# Fitting a minibinder to a methyltransferase strand

A phenylalanine on a β-strand marks the middle of this site on cobalt-precorrin-6Y C(15)-methyltransferase from Methanospirillum. The binder is a helical protein of 69 residues. Structures and outcomes here are all computed, and no affinity has been measured.

Target sequence: MNIDTPTKPPSGGPTKDEILAISLFKLNLSPCDIFADLGCGTGRISREVAPLVKQVLAVDKRAEACKWTEKEAHASGISNMSVFNDDNRTFLSTIDHLDSAFVGGSQGLEEVIDALAKLKVRSLVINAVMLETANTAVSYLKKHGMFREIIMAQISRSYSIGSGIMFKPIDPVFIICGGF

Starting binder: SVEAIARAAVAEAERILRETGSVFRATDYIQEVARRLIATSTTVSPEEIKKVLLRRYFRYVRNRPDPGR

Here is the predicted structure of the unmutated complex.
Amino acid sequence: MNIDTPTKPPSGGPTKDEILAISLFKLNLSPCDIFADLGCGTGRISREVAPLVKQVLAVDKRAEACKWTEKEAHASGISNMSVFNDDNRTFLSTIDHLDSAFVGGSQGLEEVIDALAKLKVRSLVINAVMLETANTAVSYLKKHGMFREIIMAQISRSYSIGSGIMFKPIDPVFIICGGF
Amino acid sequence: SVEAIARAAVAEAERILRETGSVFRATDYIQEVARRLIATSTTVSPEEIKKVLLRRYFRYVRNRPDPGR
């Protein structure tokens, strides 16, 4: 088996359908956008965004996430994605243009927001599950005059029990929207 | 020099992209050049090597005609 081709998805799992839908709507993408998926994980956001923009820059510090993202993009016929095995802040310091971004993690979030502000990103969405992460996101976006809104998404999904239907809540997600 | 190597590398990535249509292959080439320069340079930081390569490459990618997606 080729050790450069992953056989299982990276940990963390893909973004849930409902959270993805809200995040994509709030990103308000343009066909001319250069878009960054910062902490791309399985690459689900990257693959959903690719047909909507000029270019996707998918970034993850984990080599297995990058390889999985490349594999899934090839399988989906996506041709406008570049994948980078790098730290988000370090990667952002090496580019001079970015229109939109998604941030799916909390590591180094302060520095990532500072870098996105320096790049004057038009639109960004941050998904966070921890209140402390959401607070950091809001605080740093406000510091740069980039804060637009925060949404707390609470989704319940049905499941069968006997012949009936009950609902199981999924963990709430904060969706933090910003940009210039 | 790193600048001369970067110009040559971007030109080669442009050829790869024109001939294959593959941003993945072109980007992989640029990243391979970056890795080699980082491993062999004693005077230029890894961050500066990445900047010289990636900014040139992304300007080309950003400005290229769409391949009919």

That phenylalanine is target Phe84, and the binder's second and third helices both reach it. Each candidate is built from, and compared with, the best design so far, called the incumbent. Edits always name binder residues.

## 1. Leu54→Tyr

Would I regret ordering Leu54→Tyr, as far as binding goes? Not really; predicted binding is about the same.

In the third helix, Leu54 rests against target Phe84. Tyrosine keeps that contact and also reaches target Thr94, but the extra reach brings no clear benefit. The starting design remains the incumbent.

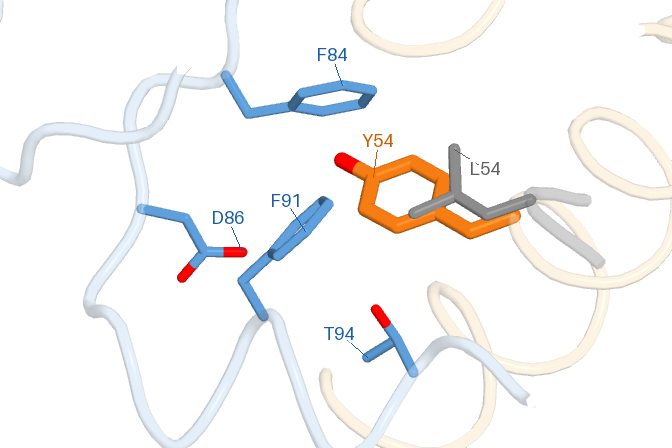
Leu54→Tyr, with the old side chain gray, the new one orange, and target Phe84, Asp86, Phe91 and Thr94 blue. In every panel, a dashed line is a polar contact in that particular model; a bond that most other predictions lack is treated as absent in the text.

## 2. Val23→His

Should Val23→His raise or lower binding relative to the incumbent? Raise it, the prediction says.

Valine, in the second helix, touches target Ser79 and Ser82. Histidine instead hydrogen-bonds to target Gln55, lies against Asn80 and pairs its backbone with that of Ser79. Binder Phe24 and Val61 gain backbone hydrogen bonds to target Met81 and Lys54 respectively, although binder Val61 and Arg62 lose some packing. A closer fit along the target's Ser79–Met81 stretch may explain the gain. His23 is carried forward.

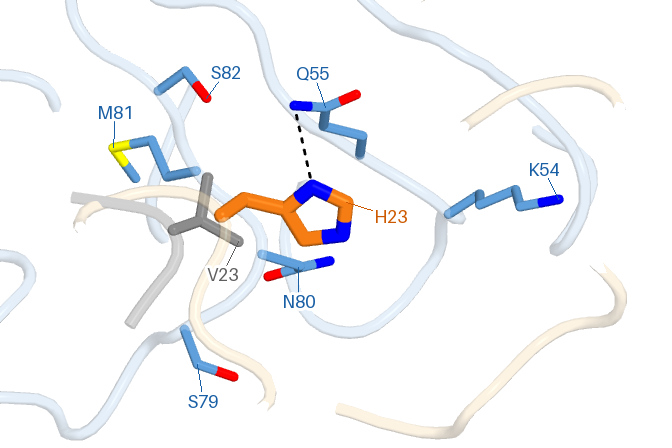
Val23→His beside target Gln55, Ser79, Asn80, Met81 and Ser82.

## 3. Arg62→Asp and Arg69→Leu

Were the binder to carry Arg62→Asp and Arg69→Leu, how would it fare? Far worse than the incumbent, with no reliable complex predicted.

Arg62, in the third helix, forms a salt bridge with target Asp96 and touches His97, while the terminal Arg69 only grazes target Pro51 and Val53. Replacing an attraction to Asp96 with a like charge is the plausible cause, though the edits are not tested separately. Both are dropped.

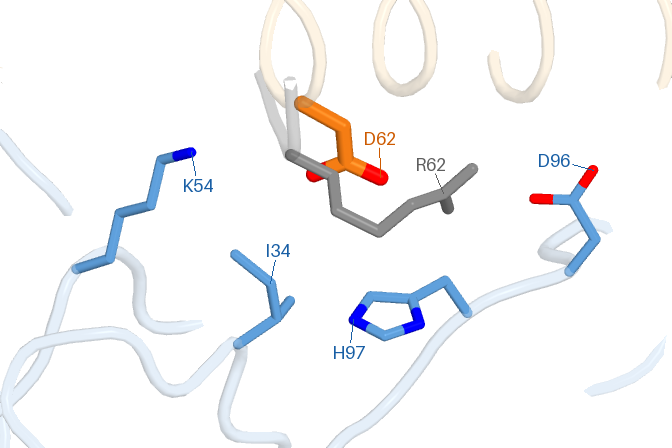
Arg62→Asp near target Ile34, Lys54, Asp96 and His97.

## 4. Val61→Leu

Is Val61→Leu an order I would regret? Probably; modelled binding gets worse.

The backbone of Val61, late in the third helix, hydrogen-bonds to target Lys54. With leucine, only glancing contacts with target Lys54 and Gln55 remain. The longer side chain may hold the helix slightly away. Valine stays.

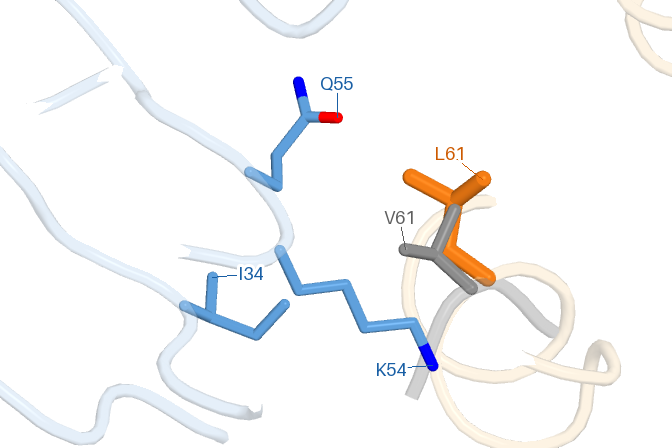
Val61→Leu near target Ile34, Lys54 and Gln55.

## 5. Ser41→Thr

Would Ser41→Thr be expected to raise or lower binding? Neither; it should stay about the same.

This loop position makes no lasting contact with the target as either residue, so the added methyl group presumably has nothing to meet. The incumbent stands.

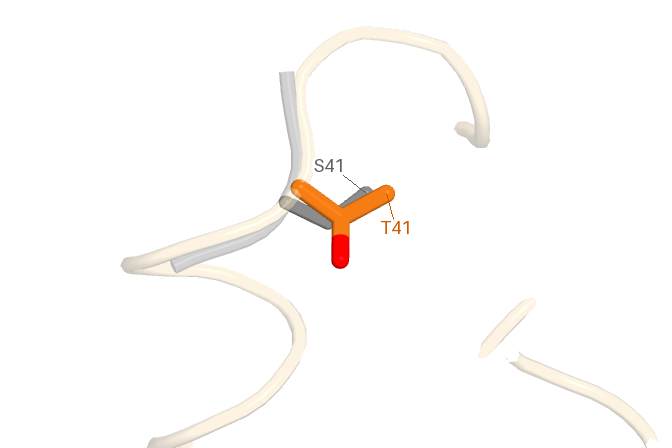
Ser41→Thr, with no target residue near enough to draw.

## 6. Gly21→Ser and Arg55→Leu

How would a binder with Gly21→Ser and Arg55→Leu fare? Far worse in the prediction, which cannot place it confidently on the target.

Gly21 sits in a loop and only brushes target Ser79. Arg55, in the third helix, hydrogen-bonds to the backbone of target Ser93 and lies along Ile95 and Asp96. A leucine side chain cannot donate that bond, but losing glycine could also strain the loop. Neither edit is kept.

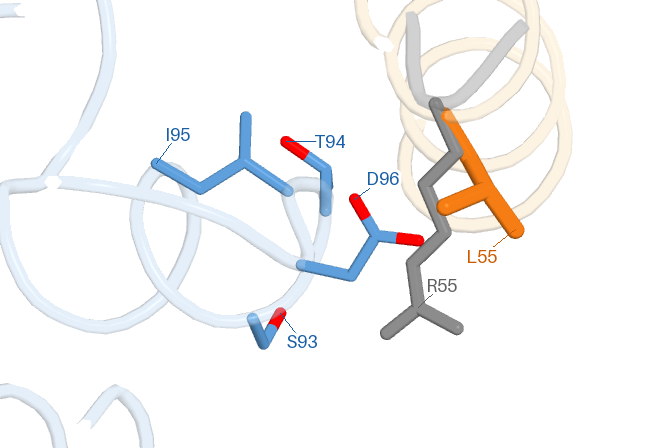
Arg55→Leu, laid onto the earlier design's pose, beside target Ser93, Thr94, Ile95 and Asp96.

## 7. Arg55→Lys, Arg59→Lys and Arg64→Pro

Would I regret ordering Arg55→Lys, Arg59→Lys and Arg64→Pro? Probably; predicted binding falls.

Lys55 still touches target Asp96 but loses the bond to Ser93. One turn along, Lys59 fails to keep arginine's salt bridge with Asp96. In the tail, Pro64 gives up a backbone hydrogen bond to target Lys54. Charge is conserved at the helical positions, so arginine's reach and shape may matter, though proline could share the blame. The candidate is set aside.

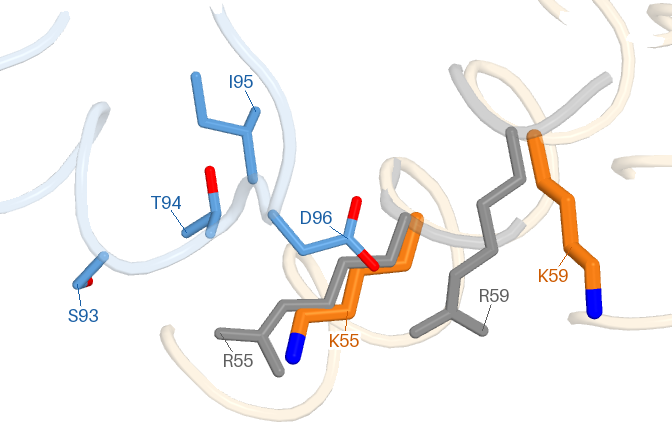
Arg55→Lys and Arg59→Lys beside target Ser93, Thr94, Ile95 and Asp96.

## 8. His23→Glu, Phe24→Arg and Leu54→Tyr

Should His23→Glu, Phe24→Arg and Leu54→Tyr together raise or lower binding? Lower it, according to the model.

Glu23 keeps histidine's contacts except the hydrogen bond to target Gln55. Phe24, in the second helix, nestles among target Glu70, Ala73, His74, Met81 and Val83, whereas arginine only skims that area. Tyr54 adds target Phe91 and Thr94 to its Phe84 contact. Losing the ring at position 24 seems the likeliest cost. The incumbent is unchanged.

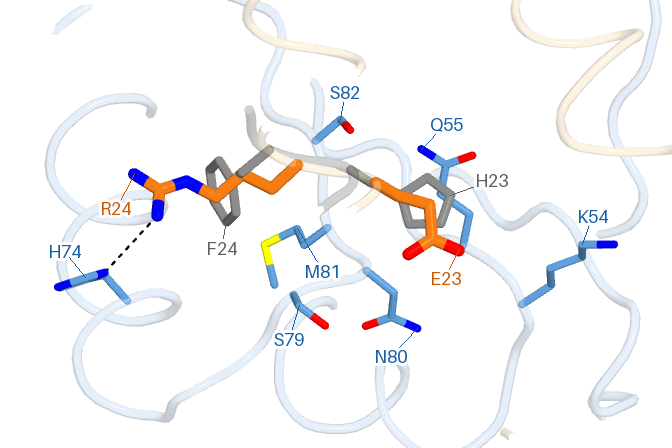
His23→Glu and Phe24→Arg near target Gln55, His74, Ser79, Asn80 and Met81.

## 9. Ser22→Thr, His23→Arg and Arg69→Val

With Ser22→Thr, His23→Arg and Arg69→Val, how would the binder fare? Far worse, with no dependable binding mode predicted.

Loop residues Ser22 and Arg69 scarcely meet the target, so suspicion falls on position 23. A long, charged arginine may fit poorly where histidine meets target Gln55 and Asn80, but there is no trustworthy structure to confirm this. All three edits are discarded.

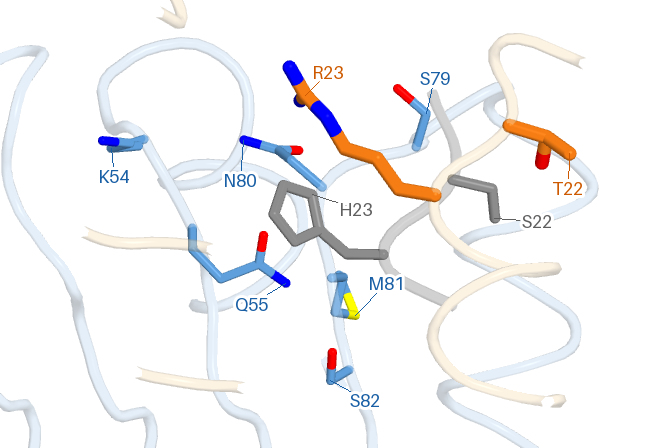
His23→Arg and Ser22→Thr near target Gln55, Ser79, Asn80 and Met81.

## 10. Phe24→Val, Gln31→Asp and Pro65→Val

Are Phe24→Val, Gln31→Asp and Pro65→Val edits I would regret ordering? Probably; predicted binding is far worse, and the binder's placement becomes uncertain.

Valine is probably too small to fill the space Phe24 occupies between the target's helix and strand. Gln31, also in the second helix, touches target Phe84 and hydrogen-bonds to the Val83 backbone, and aspartate is shorter and lacks its amide donor. Pro65, in the tail, has no persistent contact. Either helical edit could account for the loss, and the incumbent stays.

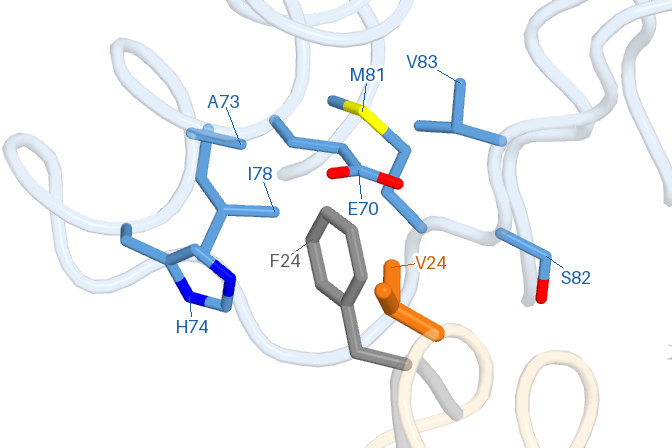
Phe24→Val, laid onto the earlier design's pose, among target Glu70, Ala73, His74, Met81 and Val83.

## 11. Ser22→Asp, His23→Leu and Phe58→Val

Would Ser22→Asp, His23→Leu and Phe58→Val be expected to raise or lower binding? Raise it, and by a large margin.

Residue 22 stays peripheral, now brushing target His74. Leu23 gives up histidine's hydrogen bonds and settles against target Asn80 and Met81. In the third helix, Val58 keeps target Phe84 and Ile95 but loses Leu57.

Elsewhere, binder Gln31 and Arg55 gain hydrogen bonds to the backbones of target Asn85 and Thr94 respectively. Binder Leu54 takes over contact with Thr94 from Lys50 and Lys51, and Phe24 loses its backbone bond to target Met81. A smaller residue at 58 may let the helices reseat, but no edit can be credited alone. This candidate becomes the incumbent.

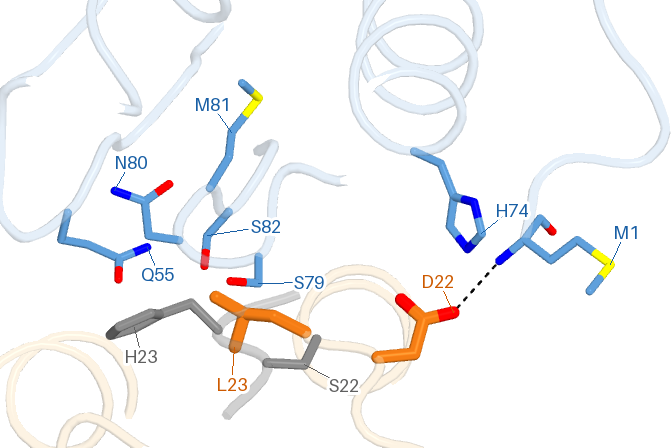
His23→Leu and Ser22→Asp near target Gln55, His74, Ser79, Asn80 and Met81.

## 12. Leu23→Ser and Arg55→Tyr

Were the binder to carry Leu23→Ser and Arg55→Tyr, how would it compare? Its predicted binding is far worse.

Ser23 hydrogen-bonds to target Gln55 and Ser79 but loses Met81. Tyr55 still touches target Asp96, though it now bonds to Thr94 through its own backbone. Binder Tyr57 and Val58 both lose target Phe84, and Gln31 loses its bond to Asn85. The new polar contacts apparently cannot repay looser central packing. The incumbent holds.

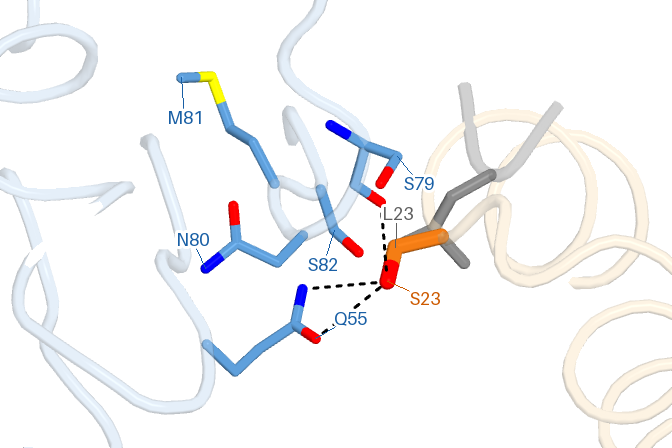
Leu23→Ser beside target Gln55, Ser79, Asn80, Met81 and Ser82.

## 13. Tyr57→Leu and Arg62→Gln

Would I regret ordering Tyr57→Leu and Arg62→Gln? Probably; computed binding drops sharply.

Leu57, in the third helix, touches target Phe84 as tyrosine does. Gln62 keeps arginine's contacts with target Ile34, Lys54 and His97 and adds a hydrogen bond to the His97 backbone. Binder Leu54 loses target Thr94. These contacts do not explain so large a drop, though the lost ring or positive charge may matter. Both edits are rejected.

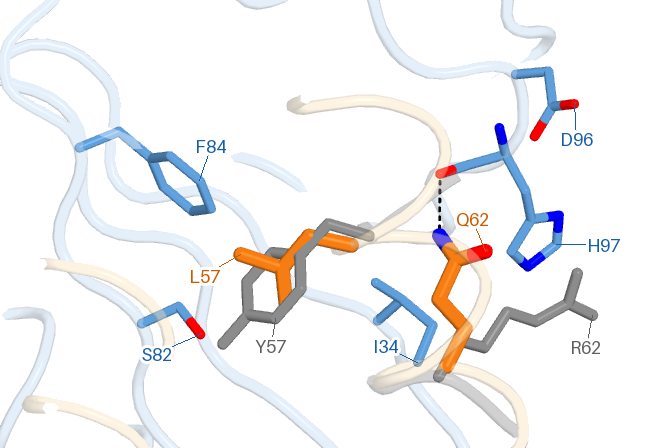
Arg62→Gln and Tyr57→Leu near target Ile34, Phe84, Asp96 and His97.

## 14. Leu54→Tyr and Tyr57→Phe

Should Leu54→Tyr and Tyr57→Phe raise or lower binding? Raise it, the model suggests.

Leu54 here touches only target Thr94, while tyrosine spans Phe84, Phe91 and Thr94. Phe57 eases away, just grazing target Ser82 and Phe84. Binder Lys51 regains target Thr94, and Arg64 loses a hydrogen bond to target Gln55. Tyr54 alone makes little difference in the first candidate, so any benefit from its ring seems to depend on neighbors such as Phe57 or Val58. Both edits are carried forward.

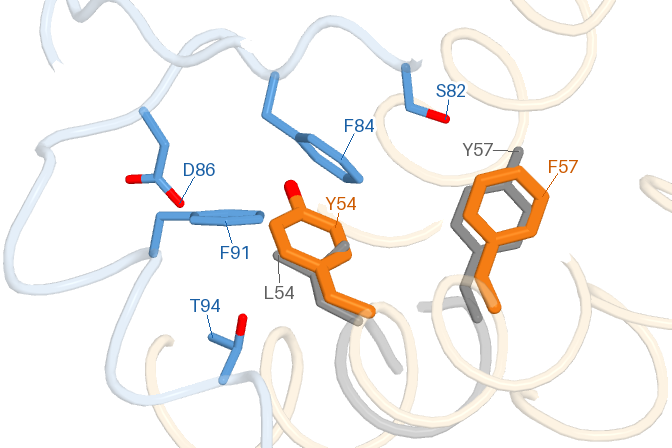
Leu54→Tyr and Tyr57→Phe beside target Ser82, Phe84, Phe91 and Thr94.

## 15. Gln31→Ile, Arg55→Lys and Arg59→Gln

How would a binder carrying Gln31→Ile, Arg55→Lys and Arg59→Gln fare? Far worse than the incumbent, by prediction.

Ile31 still touches target Phe84, but its side chain cannot bond to the Val83 and Asn85 backbones. Lys55 trades the bond to target Thr94 for a salt bridge with Asp96, while Gln59 reduces its own salt bridge there to a hydrogen bond. Binder Arg62 loses its backbone bond to target Lys54. The lost backbone anchors are a plausible cause, and the edits are dropped.

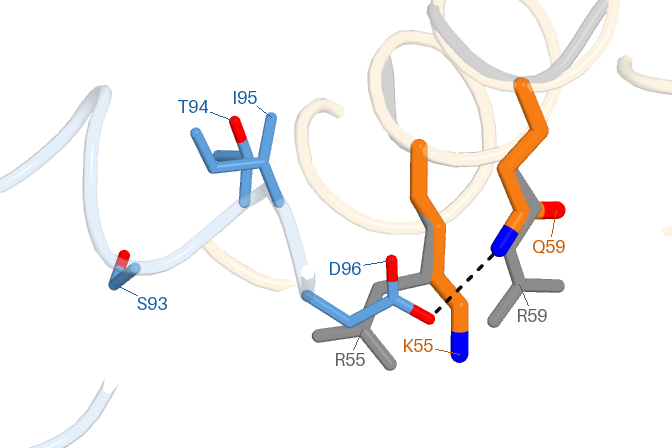
Arg55→Lys and Arg59→Gln beside target Ser93, Thr94, Ile95 and Asp96.

## What this target wants

The best design is candidate 14, which carries Ser22→Asp, Val23→Leu, Leu54→Tyr, Tyr57→Phe and Phe58→Val. Its interface is modelled with confidence, and its predicted binding is far better than the starting design's.

Final binder: SVEAIARAAVAEAERILRETGDLFRATDYIQEVARRLIATSTTVSPEEIKKVLYRRFVRYVRNRPDPGR

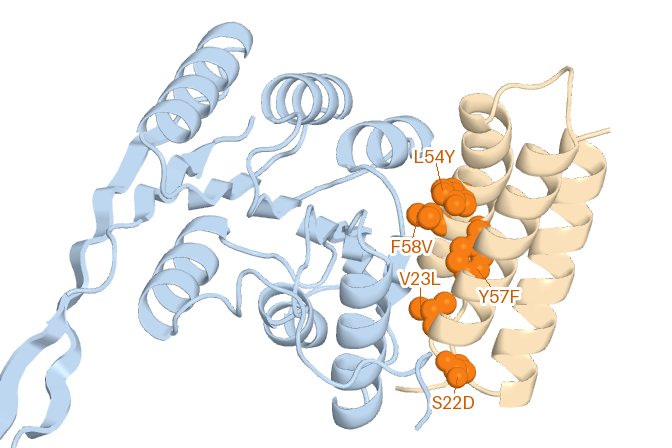
The final complex, with the target pale blue, the binder pale orange and the side chains that differ from the start as orange spheres.

The predictions favor a nonpolar center held by polar anchors, although most of the evidence comes from combined edits. On the binder's second helix, they favor leucine at 23 against target Asn80 and Met81, and an aromatic ring at 24 between the target's helix and strand. Glutamine at 31 supplies an amide for the target's Val83 and Asn85 backbones. Binder Thr27 bonds to target Ser82 and is never varied.

On the third helix, they favor Tyr54 over target Phe84 and Phe91, in combination with Phe57 and a compact Val58, and valine over leucine at 61. Arginines at 55, 59 and 62 suit the target's Thr94–His97 stretch, offering a backbone hydrogen bond and positive charge for Asp96. Every candidate that replaces one of them is predicted to bind worse, even with lysine.

The predictions argue against removing the ring at 24 or the amide at 31, placing an acid beside target Asp96, and trading packing around target Phe84 for extra hydrogen bonds at the rim.